# Reading a nanobody interface with serine acetyltransferase

The target is serine acetyltransferase from Rhodobacterales: MPETKPRMSTIDPVWQRVCDEAVAAIQAEPLLGGLIHSSLLHHPSMERALAYRFSLKLASGEMSEQILREIADEAFSRDPDLGQMARADIMAVFERDPACHRFLQPILFFKGYQAVQAYRIGHWLWTQGRIDLAYFVQMRVSEVFGVDIHPAAKVGRGLMIDHAHSIVIGETAVVGDNVSMLHSVTLGGTGKEDGDRHPKIGNGVLIGAGAKVLGNIHVGHCSRIAAGSVVLHDVPPCSTVAGVPARVVGEAGCAQPSVTMDQLIADQA

The starting binder is a nanobody (VHH): QLQLVESGGGLVQAGGSMRLSCAASRNTERFWVGWHRQAPGKQRELVAKIMADLPEYADSVKGRFTISRDNTKNTVYLQMNSLKVEDTAVYYCAAFRSRDMRYYWGQGTQVTVSS

Predicted complex (target, then binder):
């Protein structure tokens, strides 16, 4: 419908693209028309659509869709950064996953993206002192998506979890911006510590399938952790580590952005 | 592995229009492709950027400049309208994708706006 204001597409270009894709997708596959319309086109904003997806996926006999929807709607309303991170996370998946050709795919079909958005709502509850509700969300996200991220964990924007099965991220973990991980990744403790006991993952790190990063160790920015590795010690920046126990086996080919390109990246992260 | 070639610069009178083109050697839909400019004695600054069909602009050019892409030609355009003398600069096309972990730069094209 035409608006009285001339700049509709500049209000929310991510959501506009999702809606345009949804219209085309319904025409291409009528059997999914109900799902696509109820999940995307029925809603006035991306935040409302994400709240619907959250509530629909996490509802159970223990907690209704309506209650979960109210929780998510409150979170998105009171913390606008949740919506901004949700957009950054879609752009990250589109950038990095060759199988992602459309922005609607993470929202409808990629459970790694859905798990990350649900964790972010749980983290918001945690920061509001709603501790048991955050634990409830953590439990449901683990049951539904196979992703167990403690609500106290701090996760930056632009996270991609590919093939999201058997993910564990512990209470004191910190994950930087633009991290990618595959299935079966653990960011956990060694069992010998209390307090600050979980890994600190730098920006732009890639964590291969089945990697276990254990203890309060630092993985330097832009490093790569090979599949199946057990990382027990700090990893230098821009390094590739592999093995059990992991050792540095090479460089990761990290580019150093210029001052102007850093500004470009910061605007999007 | 990715090459960027700018074109379309030159001399234009204040109030006029100009379109810059950035031709890429391959599809850049998954890259952040941006136009940067550097006036004499000034730092290079971001003017506009685009990924997929999602543009963003510096405040100094909002409403006057439009960034767009044509994926069939692997080209990103900067349409510059209502040009001002302070828009005079060398304009660089640049691209970034985190998977590549590097920046790609064009050679730059001069835009001169006369009063």

The site has a helical region, including target P13, V14, R17, M91, F94 and E95, with a loop running on through D97, C100 and F103. The nanobody also meets the target's C-terminal loop, around Q256 to Q268.

All structures and outcomes here are computed rather than measured, so every statement about binding is a prediction. Each variant is built on the best design so far, the baseline, and compared with it. Substitutions are always in the binder, and numbering is sequential along each chain, not an antibody scheme.

## K49N

K49 in CDR2 rests against target L264 and hydrogen-bonds to its backbone. With asparagine here, predicted binding is weaker, and the baseline stays. The variant has no reliable modeled pose, but asparagine may be too short to reach the loop.

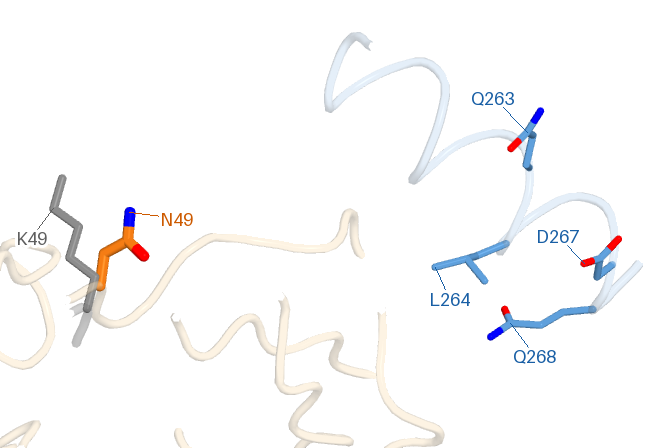
K49N near target Q263, L264, D267 and Q268, with the old side chain gray, the new one orange and target residues blue. Throughout, dashed lines are the polar contacts of just the one model drawn; only those that persist from model to model count as bonds in the text.

## E29L

E29 in CDR1 forms a salt bridge with target R17 and touches target F94. The leucine variant ranks lower and is dropped. Its placement is uncertain, though losing the charge that pairs with R17 is a likely cost.

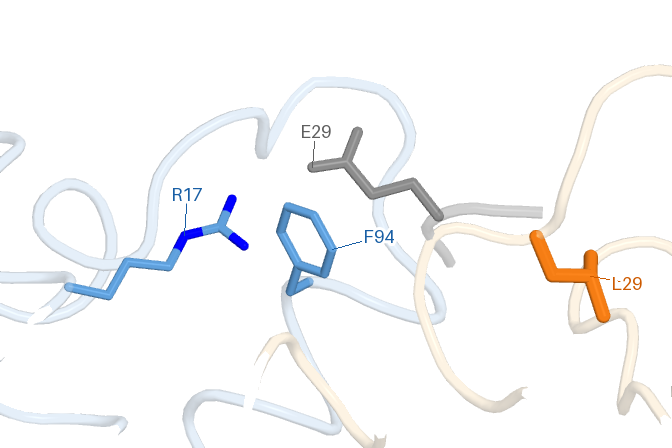
E29L laid onto the earlier design's pose, with target R17 and F94.

## K49M and Y103W

This variant replaces both K49, the partner of target L264, and Y103 in CDR3, which lies against target Q256, P257 and M261. Predicted affinity falls, so neither substitution is kept. Methionine cannot donate lysine's hydrogen bond and tryptophan needs more room, but the geometry is unresolved and their effects cannot be separated.

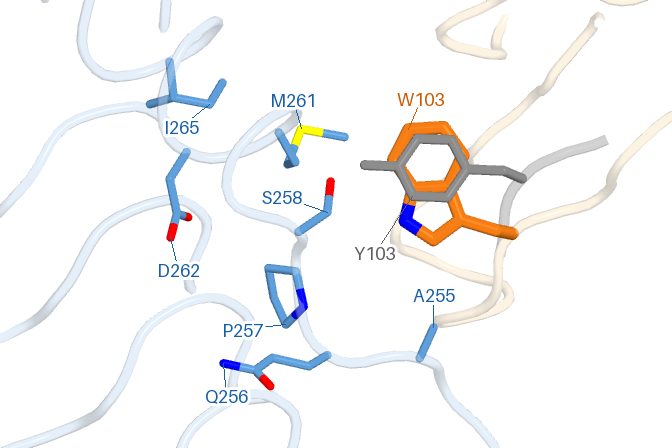
Y103W beside the target loop, including Q256, P257 and M261.

## A52H

A52 in CDR2 only grazes target R17, F94 and F103. Histidine is expected to hurt, and alanine stays. No dependable pose shows why; the ring may be too large for the gap.

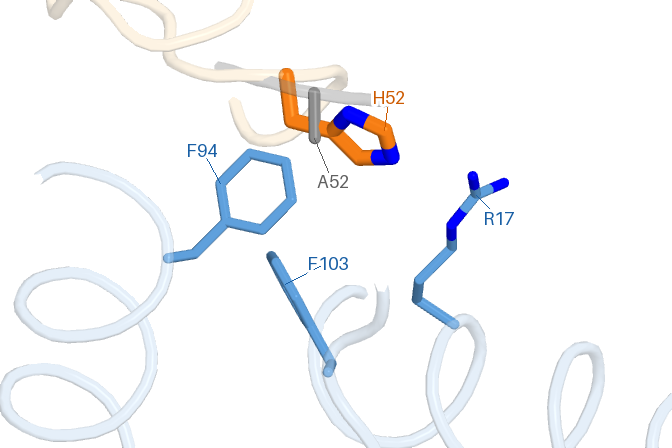
A52H with target R17, F94 and F103.

## L54W and R97F

L54 in CDR2 sits on a hydrophobic patch of target P13, V14, M91 and F103, while R97 in CDR3 touches target E95. Making both aromatic brings a predicted loss, leaving the baseline unchanged. Crowding the patch or removing a positive charge near E95 could be responsible, but the modeled complex is too uncertain to tell.

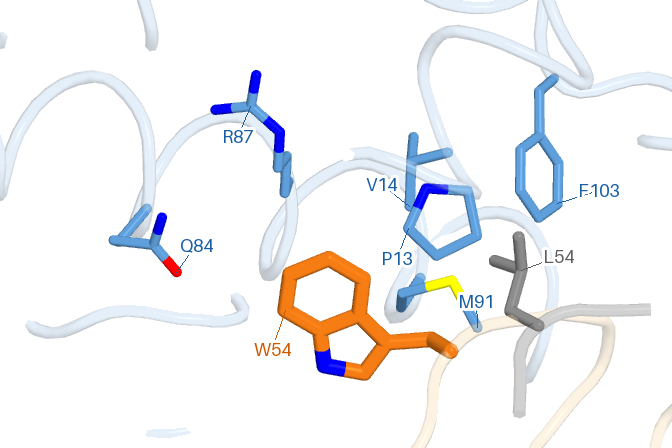
L54W among target residues including P13, V14, M91 and F103.

## M51L

M51 in CDR2 contacts target M91 and E95. With leucine, predicted binding is much stronger, and this variant becomes the baseline.

L51 keeps those neighbors and adds target F94, suggesting that a branched hydrophobic side chain fits this helix face more closely. Elsewhere, binder D53 gains a salt bridge with target R17, and binder M101 meets target G253. Binder S98 trades its hydrogen bond to target R96 for a packing contact.

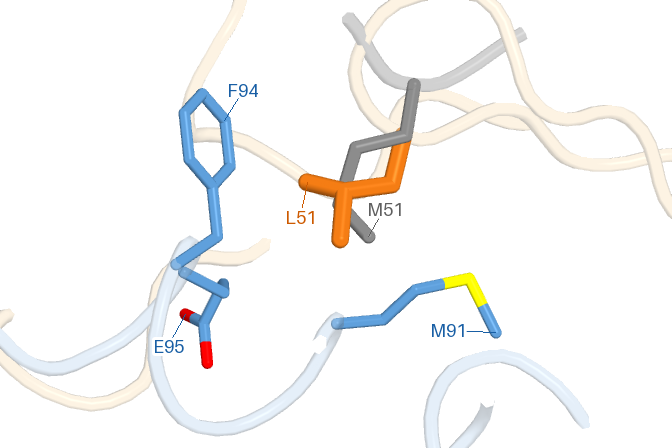
M51L with target M91, F94 and E95.

## R30K and M101R

R30 in CDR1 hydrogen-bonds to target H101 and to the backbone of target F94, D97 and C100, while also leaning on F94. Binder M101 in CDR3 touches target G253. Predicted affinity rises with the pair, and both are carried forward.

K30 retains the backbone bonds and the F94 contact but loses the bond to H101. Binder R101 lies against target A252 and bonds to the backbone of target C222 and A252, despite coming near the like charge of target R224. Binder Y103 also picks up target P257. The new hydrogen bonds may contribute, but neither substitution can be credited alone.

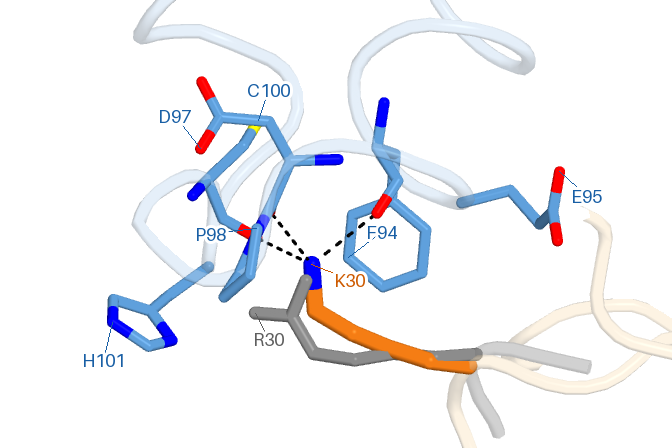
R30K with target F94, E95, D97, P98, C100 and H101.

## W32N

W32 in CDR1 lies against target M91. Asparagine leaves predicted binding about the same, so the baseline keeps tryptophan. N32 just brushes target E95, while binder A52 gains contact with target F103. The large ring appears dispensable in this setting.

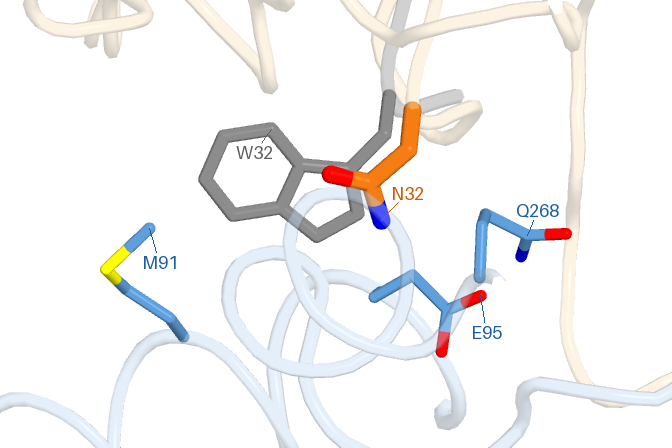
W32N with target M91, E95 and Q268.

## R97Y

In the current baseline, binder R97 makes only marginal contact with target E95. The tyrosine variant ranks lower and is set aside.

Y97 is just as peripheral, but neighboring S98 loses its hydrogen bonds to target E95 and its contact with target R96. Binder R99 and R101 gain contacts with target P98 and G253, respectively. The likely cost is indirect, through a change in how CDR3 holds E95.

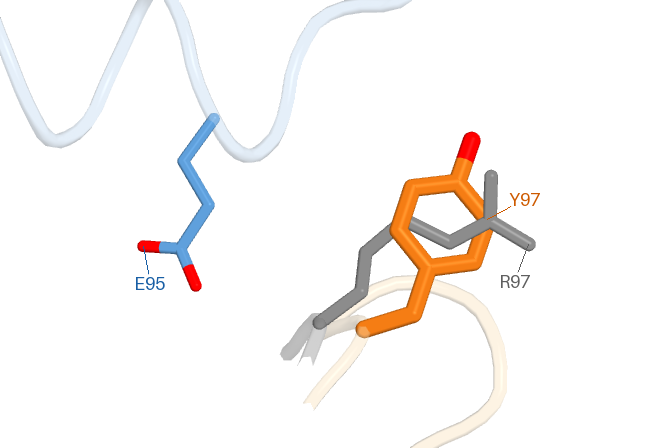
R97Y beside target E95.

## L51H

Binder L51 nestles against target M91, F94 and E95. Histidine produces a large predicted loss, and leucine stays.

H51 keeps only M91, and the pose shifts. Binder W32, A52 and L54 lose target M91, F94 and F103, respectively, while binder L46 and K49 make new contacts with the C-terminal loop. A flat, polar ring seems poorly suited to this largely nonpolar spot.

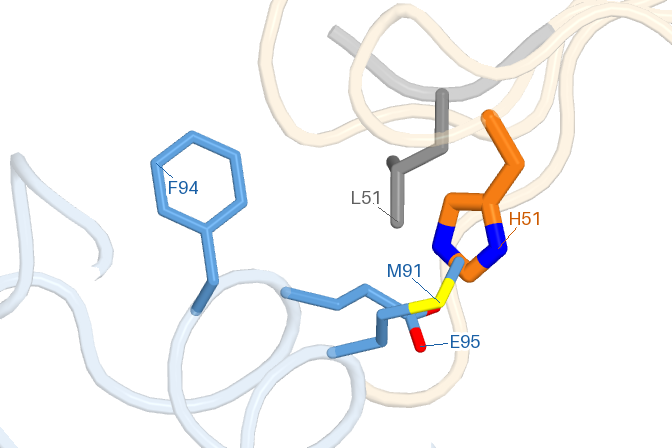
L51H with target M91, F94 and E95.

## F96M

F96 in CDR3 scarcely reaches target L264. Methionine is expected to help, and it enters the baseline.

M96 settles against target A255, Q256 and P257, perhaps because a flexible chain can follow the loop where a rigid ring cannot. Binder R101 moves a backbone hydrogen bond from target A252 to G253, which it also lies against, and binder Y103 gives up target P257.

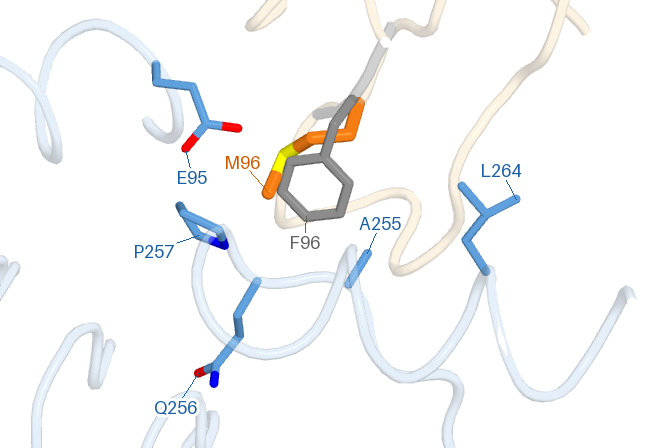
F96M with target E95, A255, Q256, P257 and L264.

## K30F

Binder K30 touches target F94 and donates hydrogen bonds to the backbone of target F94, D97 and C100. With phenylalanine, predicted affinity falls sharply, so lysine is retained. No trustworthy pose emerges, but the ring cannot supply those bonds, a plausible reason for the drop.

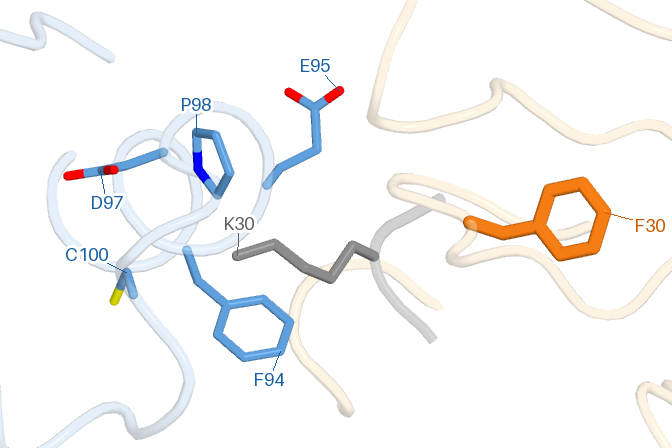
K30F laid onto the earlier design's pose, with target F94, E95, D97, P98 and C100.

## L54I

Binder L54 covers target P13, V14, M91 and F103. The isoleucine variant ranks higher and becomes the baseline. I54 touches the same residues, and binder A52 adds a contact with target F103. Branching closer to the backbone may improve the fit, though the contacts explain little of the difference.

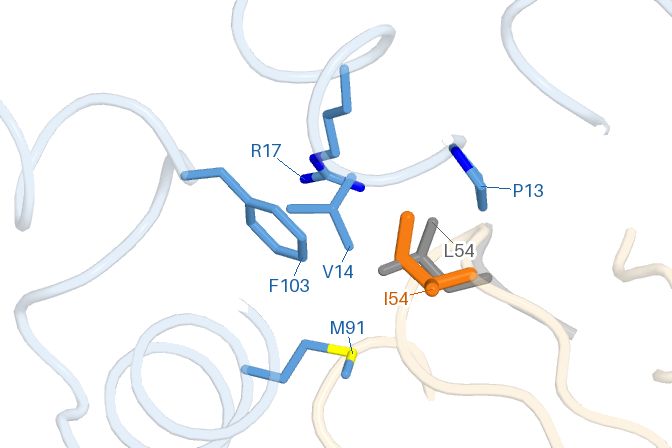
L54I with target P13, V14, R17, M91 and F103.

## A58F and R102H

A58 in CDR2 has no consistent target partner, and R102 in CDR3 only skims target A255. Together the substitutions leave predicted affinity essentially unchanged, and neither is adopted. F58 reaches target V259 without evident benefit to the pair, while H102 remains at the edge of A255.

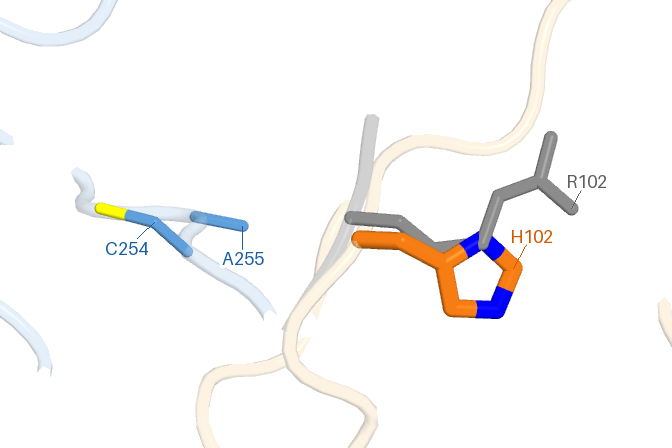
R102H from the paired variant, with target C254 and A255.

## R102H

Here binder R102, with its faint contact to target A255, is replaced on its own. The variant ranks about level with the baseline, which stands. Histidine touches A255 just as lightly, suggesting that this position contributes little with either residue.

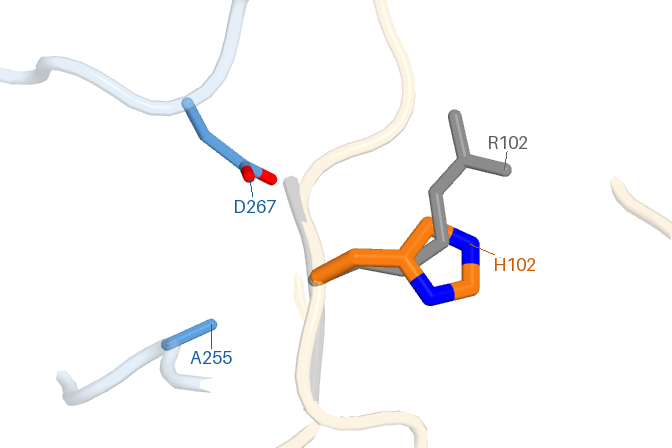
R102H with target A255 and D267.

## The resulting design

The best design carries R30K, M51L, L54I, F96M and M101R: QLQLVESGGGLVQAGGSMRLSCAASRNTEKFWVGWHRQAPGKQRELVAKILADIPEYADSVKGRFTISRDNTKNTVYLQMNSLKVEDTAVYYCAAMRSRDRRYYWGQGTQVTVSS

It ranks far higher than the start in predicted binding, and its interface is modeled with confidence.

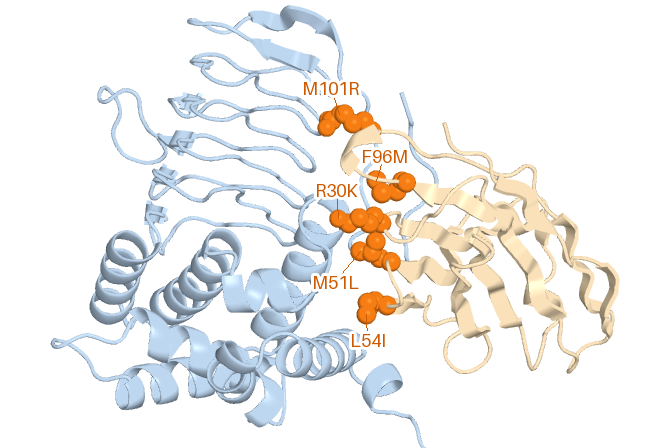
The whole final complex, with the target pale blue, the binder pale orange and side chains that differ from the start as orange spheres.

## What this target wants from a binder

On the helical region, the predictions favor branched aliphatic side chains: leucine at binder position 51 against target M91, F94 and E95, and isoleucine at 54 against target P13, V14, M91 and F103. Between them, position 52 fares better as alanine than as histidine.

Around that core, they favor specific polar partners. Binder E29 and D53 pair with target R17, a positively charged donor at binder position 30 binds the target backbone at F94, D97 and C100, and binder S98 holds target E95. Toward the C-terminal loop, flexible methionine is preferred at binder position 96, and lysine over asparagine at 49. Binder R101 adds backbone hydrogen bonds, although its predicted benefit is seen only together with R30K.

Binder positions 32, 58 and 102 appear tolerant of the substitutions tried. The predictions argue most strongly against phenylalanine at 30 and histidine at 51, and also against leucine at 29, tyrosine at 97 and the paired substitutions that bring tryptophan to 54 or 103.